Engineer: The surface this nanobody covers combines a greasy helical patch with a charged strand and loop. It belongs to an N-terminal domain-containing protein, possibly just one domain of it.

Target: METQTTEHKELTKREELRELSKIAKMFQNTSCAEMTINEILIEHFYKSEEHKEFKTLHDWNKEGFKVNKGEKAFLIWGKPKKNQKNENPDKQEPEDETEFYPICFLFSNAQVTKK

Starting nanobody: QVQLVESGGGLVQAGGSLRLSCAASGFSVSDYYMGWYRQAPGKQRELVAAITIGGDTAYADFVKGRFTISRGNAKNTVYLQMNSLSVEDTAVYYCATNIFSDGDTYKLLYWGQGTQVTVSS

Backbone model:
Amino acid sequence: METQTTEHKELTKREELRELSKIAKMFQNTSCAEMTINEILIEHFYKSEEHKEFKTLHDWNKEGFKVNKGEKAFLIWGKPKKNQKNENPDKQEPEDETEFYPICFLFSNAQVTKK
Amino acid sequence: QVQLVESGGGLVQAGGSLRLSCAASGFSVSDYYMGWYRQAPGKQRELVAAITIGGDTAYADFVKGRFTISRGNAKNTVYLQMNSLSVEDTAVYYCATNIFSDGDTYKLLYWGQGTQVTVSS
Repeated sequence: METQTTEHKELTKREELRELSKIAKMFQNTSCAEMTINEILIEHFYKSEEHKEFKTLHDWNKEGFKVNKGEKAFLIWGKPKKNQKNENPDKQEPEDETEFYPICFLFSNAQVTKK
Repeated sequence: QVQLVESGGGLVQAGGSLRLSCAASGFSVSDYYMGWYRQAPGKQRELVAAITIGGDTAYADFVKGRFTISRGNAKNTVYLQMNSLSVEDTAVYYCATNIFSDGDTYKLLYWGQGTQVTVSS
């Protein structure tokens, strides 16, 4: 009888985004030096034949679309809050675990329906 | 029901080559990010190579052009071609994918067994 050897680790949304960001950093250091972490996440992890355009719920609503029930958001880093020191105004993602950035939730063109 | 099985490891002389395979079941390897990791005794598990849904690849700095990750969709398998191996490449190699669950939690899926690569000088 074969023993189950496959392992998994349950992650919070922030933990998952941090893990994906470590991988995106490897891309940034090799083939994607001109891209931010958020751009790499969208272009290399989230984009597919089905998912091509990503916007917040708010932005989809402004364009006359609603997000379908039960759809799971794609995660990127948001802008830091006012109570956090911003040492680089062009920075769009945290550099280490001590920095706090809010999570921004995106939905793709495949997850929305026109009103 | 998701399973990943690594194979292709073994003992090889420095300068030699090995091709690792990661056979997947329960999902299509073309629909998810896939990565190869390694762990040497007493060290942290580290990312070696990754391939995205779109087929773009990335490698850790220590790879230095020696390894190539690829995807064989017909066999639902991910490969790691390793050339110019050195003693420092000795480790257990694992493949992994990121499979989302329902609700508020997310999963990073590893195979616990891995495949041993041993490079002799």

Analyst: Every structure and outcome here is computed, and none comes from an assay. Numbering is sequential along each chain, without an antibody scheme. Initially, binder Tyr33 and CDR2 cover the patch around target Ile23, Phe27 and Phe45, while CDR3 reaches target Glu10, Lys13 and Lys72.

Engineer: After the binder mutations Thr52→Met/Thr105→Phe/Tyr106→Arg/Leu109→His, how well does it bind?

Analyst: Probably about as well as before, so the starting design remains the baseline, our best so far. Binder Phe105 settles against target Glu16, Lys72, Ala73 and Leu75, and His109 pairs backbones with target Lys9. Losing the tyrosine's packing against target Lys13 and Lys72 may offset that.

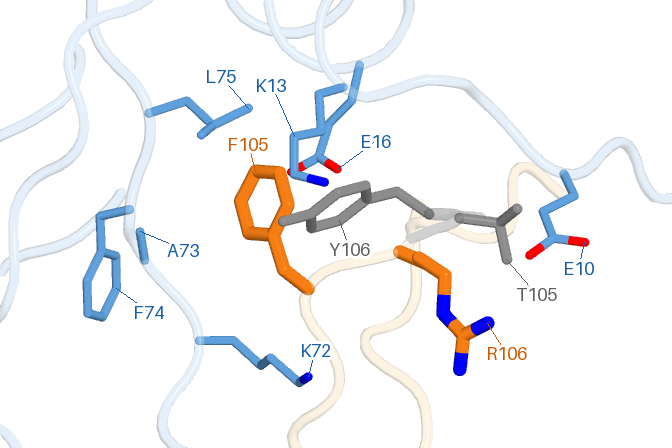
Tyr106→Arg and Thr105→Phe near target Lys13 and Lys72, with old side chains gray, new ones orange and target residues blue. Each close-up shows one of several predicted models, with close polar atoms joined by dashes; a bond that most other predictions lack is treated as absent in the text.

Engineer: Up, down or flat: how does Ser101→Asn affect binding?

Analyst: Flat, by prediction, so the baseline stays. The serine has no stable contact, and the asparagine only grazes target Lys72.

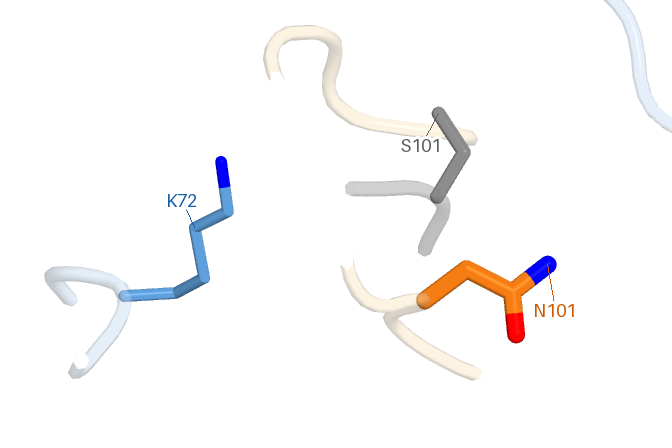
Ser101→Asn beside target Lys72.

Engineer: Good or bad for binding: Thr57→Ala/Ala58→Arg/Tyr59→Asn/Lys107→Glu?

Analyst: Predicted bad, and discarded. No reliable pose emerges. Arginine may crowd the alanine's spot on target Met26 and Phe27, and glutamate may repel target Glu10, but neither mutation is isolated.

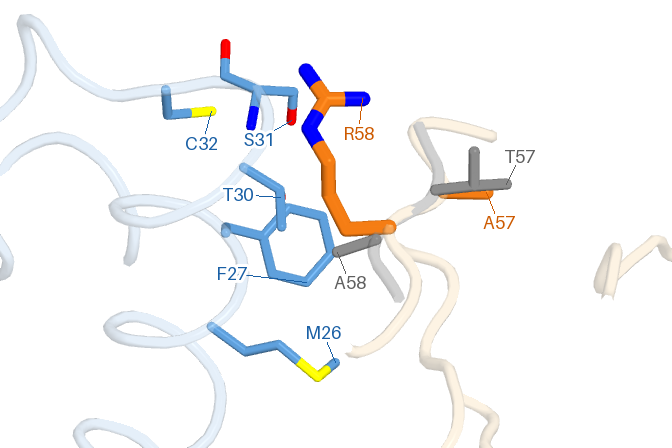
Ala58→Arg and Thr57→Ala laid onto the earlier pose, near target Met26 and Phe27.

Engineer: How does Lys107→Arg alter the interaction?

Analyst: It is predicted to be enhanced, making this the baseline. The lysine rests on target Glu10, whereas arginine lies against target Glu16 and forms a salt bridge, a pairing suited to its broad, charged tip. Binder Tyr33 also gains contact with target Leu20.

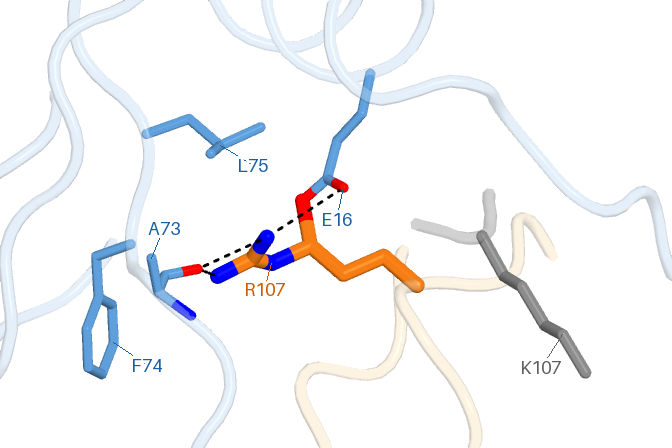
Lys107→Arg near target Glu16, with the old binder laid onto the new pose.

Engineer: How well does it bind after Asp56→Glu/Thr57→Tyr/Asn98→Gly/Arg107→Trp?

Analyst: Probably about as well, so nothing carries forward. The pose moves, and tryptophan trades the salt bridge for packing against target Glu16, Leu20 and Phe45. Binder residue 56 switches its hydrogen bond from target His44 to Ser31. These exchanges may cancel.

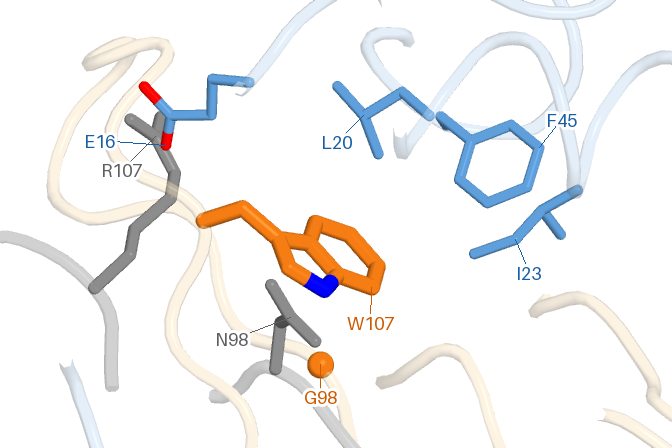
Arg107→Trp and Asn98→Gly near target Glu16, Leu20 and Phe45, with the old binder laid onto the new pose.

Engineer: Up, down or flat for Phe100→Val?

Analyst: Predicted binding is flat, and the baseline holds. Valine sits against target Lys72, which the phenylalanine only brushes, but that contact apparently adds little.

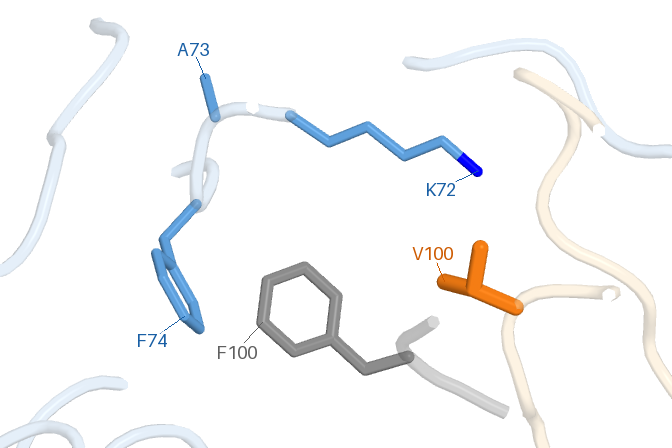
Phe100→Val beside target Lys72, Ala73 and Phe74.

Engineer: Is Ser28→Thr/Leu108→Ala/Leu109→Arg good or bad?

Analyst: Neither, as modelled, so it is set aside. Arginine gains a salt bridge to target Glu19 but gives up the leucine's backbone bond to target Lys9 and packing on Leu11. The shorter Ala108 loses target Glu10, and binder residue 28 stays off the interface.

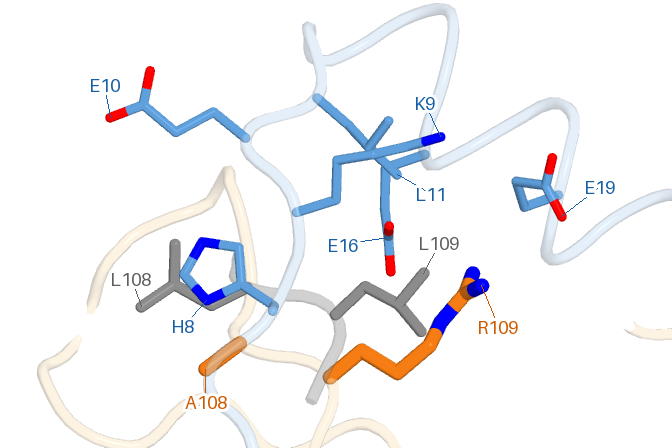
Leu109→Arg and Leu108→Ala near target His8, Glu10 and Glu19.

Engineer: What does Ala58→Phe/Arg107→Val do to the interaction?

Analyst: It is predicted to be greatly diminished, and the pair is dropped. With no dependable pose, the reasons are inferences: phenylalanine may be too bulky against target Met26 and Phe27, and valine cannot form the salt bridge to target Glu16.

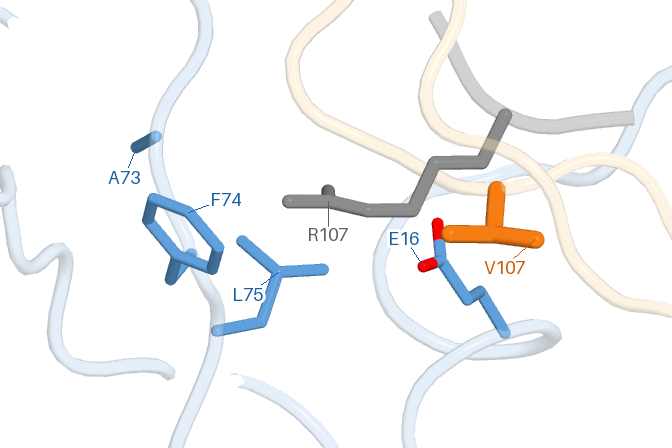
Arg107→Val laid onto the earlier pose, near target Glu16 and Leu75.

Engineer: After Phe100→Tyr/Tyr106→Trp, how well does it bind?

Analyst: Probably much as before, leaving the baseline unchanged. Binder Tyr100 hydrogen-bonds to target Lys72, and the ring at 106 exchanges target Leu11 for Glu10 and Lys13 while keeping Thr12. The added contacts bring no clear benefit.

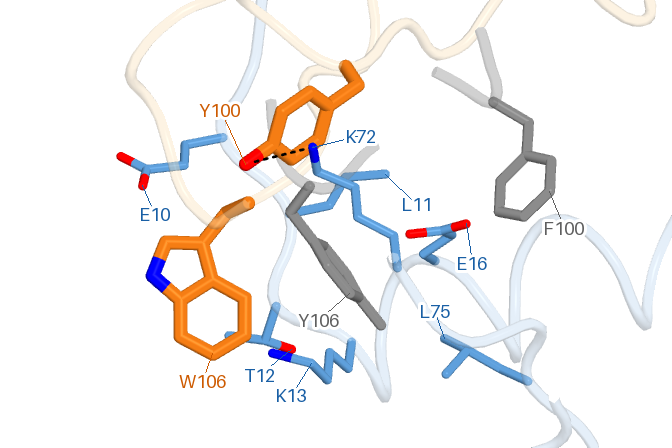
Tyr106→Trp and Phe100→Tyr near target Glu10, Lys13 and Lys72.

Engineer: Does Tyr106→Asn/Leu108→Tyr send binding up, down or leave it flat?

Analyst: Up, in the prediction, and both join the baseline. Binder residue 106 moves from target Leu11 and Thr12 to Glu10. The new tyrosine covers target His8 and Glu10 as leucine does, though a ring with a polar tip may suit those neighbours better. Either mutation could be responsible.

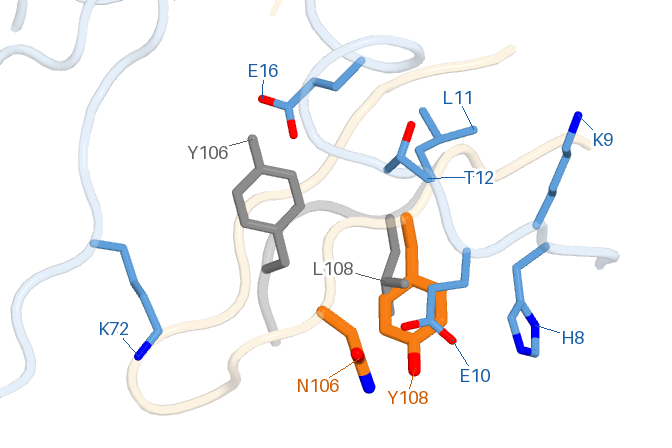
Leu108→Tyr and Tyr106→Asn along target His8, Glu10 and Thr12.

Engineer: Good or bad: Tyr33→Lys/Ala58→Trp?

Analyst: Very bad for predicted binding, so neither is kept. No pose is trustworthy. Lysine would put a charge where tyrosine meets the hydrophobic target residues Leu20, Ile23 and Phe45, and tryptophan may overfill the space by target Met26 and Phe27.

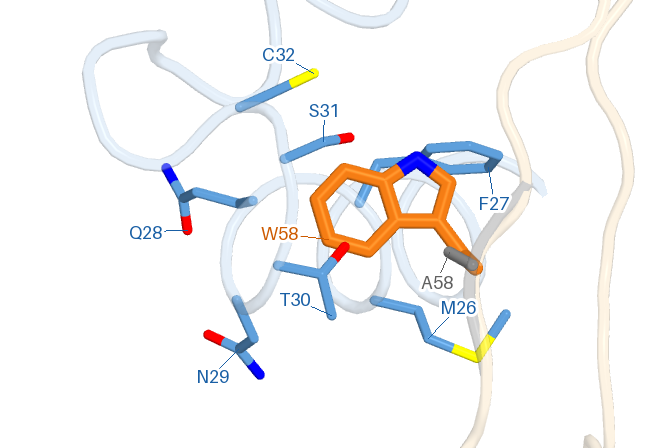
Ala58→Trp laid onto the earlier pose, against target Met26 and Phe27.

Engineer: State how Leu109→Pro/Tyr110→Thr alters the interaction.

Analyst: The computed interaction is sharply diminished, and the baseline stands. Proline lacks an amide hydrogen, which plausibly explains the lost backbone bond to target Lys9. Threonine also loses the tyrosine's contacts with target Thr6 and His8, and the binder shifts position.

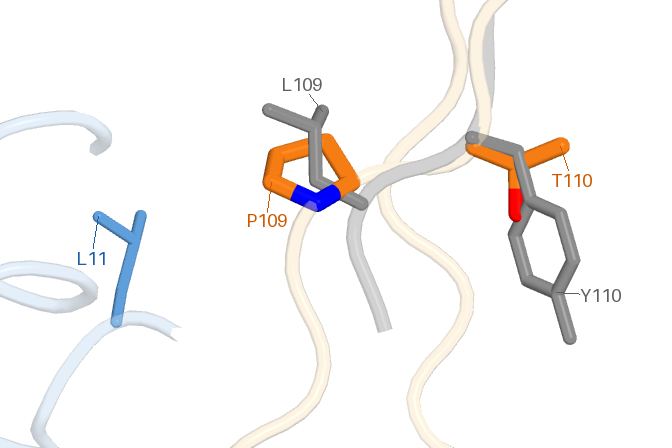
Leu109→Pro and Tyr110→Thr near target Leu11, with the old binder laid onto the new pose.

Engineer: How well does it bind with Asp56→Trp/Asp104→Glu/Asn106→Tyr/Tyr110→Leu?

Analyst: Probably less well, so these are dropped. Tryptophan spreads over target Phe27, Ser31, Cys32 and His44 but loses the aspartate's hydrogen bond to that histidine. Binder residue 106 leaves target Glu10, residue 110 leaves target His8, and binder Trp111 loses a hydrogen bond to target Glu7. Those losses may outweigh the extra packing.

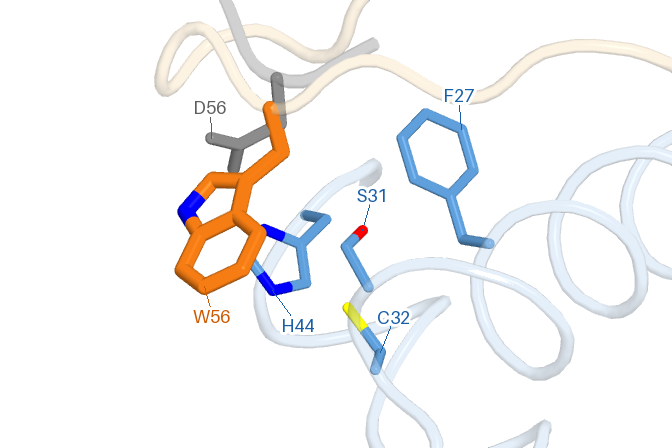
Asp56→Trp among target Phe27, Ser31, Cys32 and His44.

Engineer: Up, down or flat with Gly54→Ser/Asn98→Ile/Phe100→Tyr?

Analyst: Up, as computed, and all three enter the baseline. Isoleucine nestles against target Leu11, Glu16 and Leu20, which asparagine only skims, and a hydrophobic side chain plausibly suits those leucines. Serine lightly touches target His44, while the ring at 100 moves from target Glu16 to Lys72. The trial cannot apportion the credit.

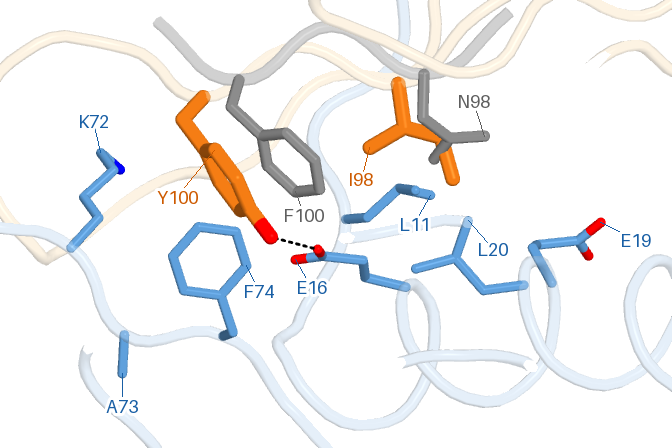
Asn98→Ile and Phe100→Tyr near target Leu11, Leu20 and Lys72.

Engineer: Good or bad for binding: Thr57→Ala/Ala58→Val/Asp102→Glu/Leu109→Arg?

Analyst: Good, by prediction, and this becomes the baseline. Unlike in its earlier trial, Arg109 bridges to target Glu19 while retaining the backbone bond to target Lys9 and contact with Leu11, which may explain the difference. Valine fits against target Met26 and Phe27, and binder Ser54 gains a hydrogen bond to target His44. Binder residues 57 and 102 make little or no contact.

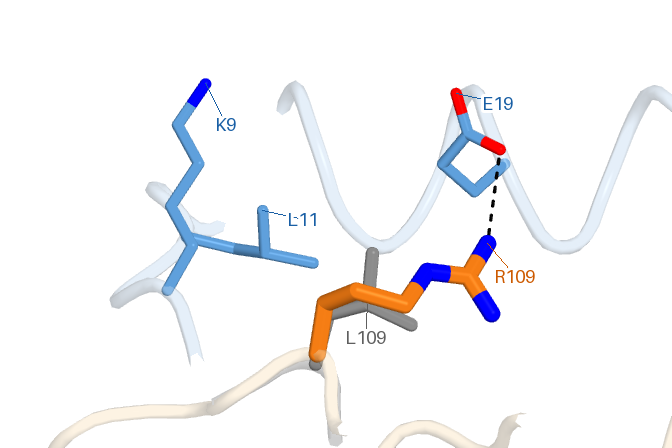
Leu109→Arg beside target Lys9, Leu11 and Glu19.

Engineer: How does Tyr33→Ile/Ile53→Arg/Thr105→Tyr/Arg109→Ile change the interaction?

Analyst: It is expected to be diminished, so the baseline stays. Binder residue 33 loses target Leu20, and residue 109 loses its salt bridge. Arg53 bonds to the backbone of target Lys47, but forfeits the isoleucine's backbone pairing with target His44 and packing against Phae45's ring and Tyr46. Any of these losses could matter.

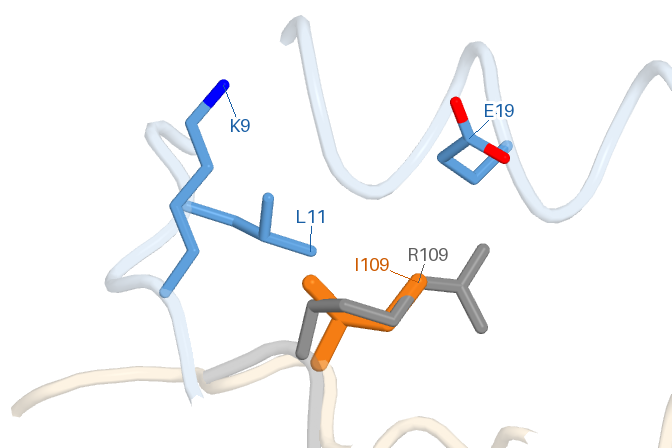
Arg109→Ile beside target Lys9, Leu11 and Glu19.

Engineer: After Thr105→Tyr/Asn106→Lys/Arg107→Ser/Arg109→Met, how well does it bind?

Analyst: Probably about as well, and none is adopted. The salt bridges to target Glu16 and Glu19 give way to a serine hydrogen bond and methionine packing, while lysine gains a bridge to target Glu10. Backbone bonds to target Lys9 and Leu11 persist, perhaps cushioning the changes.

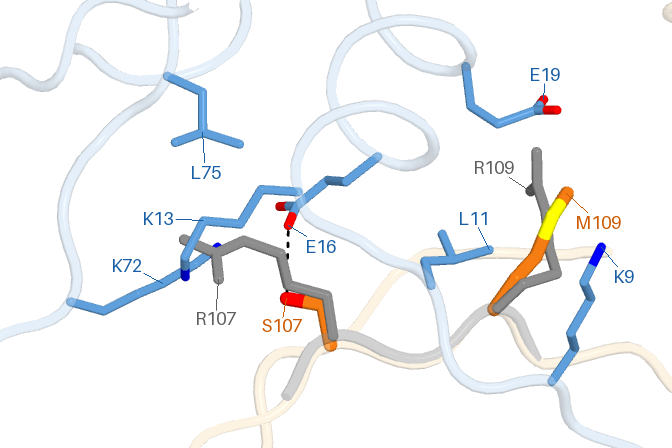
Arg107→Ser and Arg109→Met near target Leu11, Glu16 and Glu19.

Engineer: Up, down or flat for Ile99→Leu/Thr105→Asp/Asn106→Lys/Arg107→Tyr?

Analyst: Predicted binding goes up, giving a new baseline. Tyrosine sacrifices the bridge to target Glu16 but keeps the backbone bond to target Leu11 and lies across Lys13, Glu16 and Leu75. It also removes a positive charge near target Lys13, which the new aspartate just reaches. Lysine bridges to target Glu10, and binder Leu99 makes no lasting contact. Better charge matching may help, though no mutation is isolated.

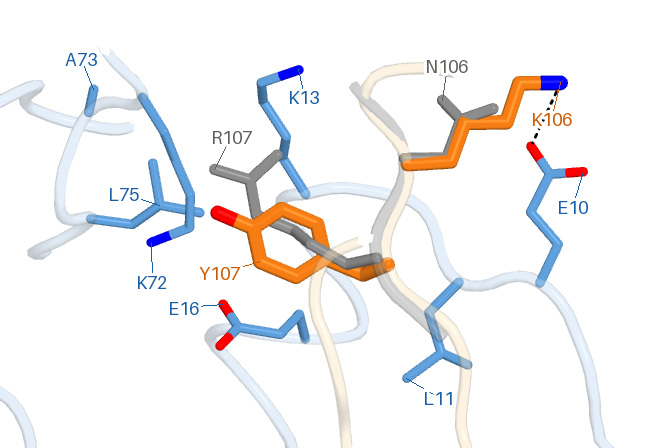
Arg107→Tyr and Asn106→Lys near target Glu10, Lys13, Glu16 and Leu75.

Engineer: Is Ser54→Gly/Tyr100→Leu good or bad?

Analyst: Very bad, as predicted, and it is rejected. Glycine loses the serine's packing and hydrogen bonds with target His44, and neighbouring binder Ile53 loses its own backbone bond there. Leucine still contacts target Lys72, so a loosened CDR2 is the likelier cause, though unproven.

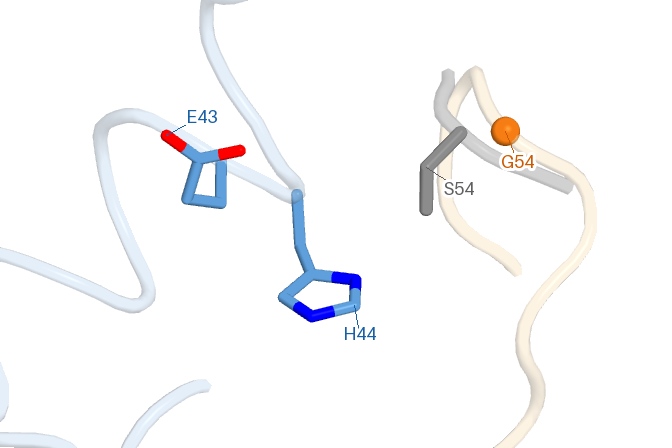
Ser54→Gly beside target Glu43 and His44.

Engineer: Which design is best overall?

Analyst: The current baseline, predicted to bind far better than the start. It carries Gly54→Ser/Thr57→Ala/Ala58→Val in CDR2 and Asn98→Ile/Ile99→Leu/Phe100→Tyr/Asp102→Glu/Thr105→Asp/Tyr106→Lys/Lys107→Tyr/Leu108→Tyr/Leu109→Arg in CDR3, and its interface is modelled with confidence.

Final nanobody: QVQLVESGGGLVQAGGSLRLSCAASGFSVSDYYMGWYRQAPGKQRELVAAITISGDAVYADFVKGRFTISRGNAKNTVYLQMNSLSVEDTAVYYCATILYSEGDDKYYRYWGQGTQVTVSS

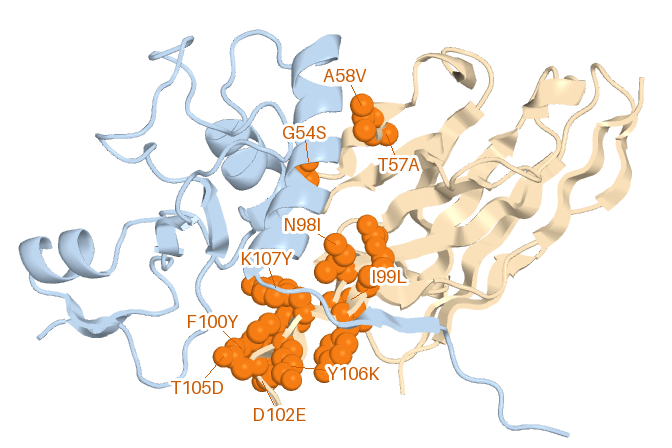
The final complex, with the target pale blue, the binder pale orange and side chains that differ from the start as orange spheres.

Engineer: What does this target want from a binder?

Analyst: On the helical patch, the predictions favor binder Tyr33 over target Leu20, Ile23 and Phe45, and a compact alanine or valine at 58 against target Met26 and Phe27. They also favor binder Thr52, Ile53, Ser54 and Asp56 hydrogen-bonding around target His44, and a hydrophobic residue at 98 beside target Leu11.

Along the strand, they favor backbone pairing from binder positions 107, 109 and 111 to target Leu11, Lys9 and Glu7. The preferred side chains are tyrosines at 107, 108 and 110, with positive charges at 106 and 109 facing target Glu10 and Glu19.

They argue against bulk at binder position 58, proline at 109, and replacing Tyr33, Ser54 or Tyr110, although each warning comes from mutations made in combination.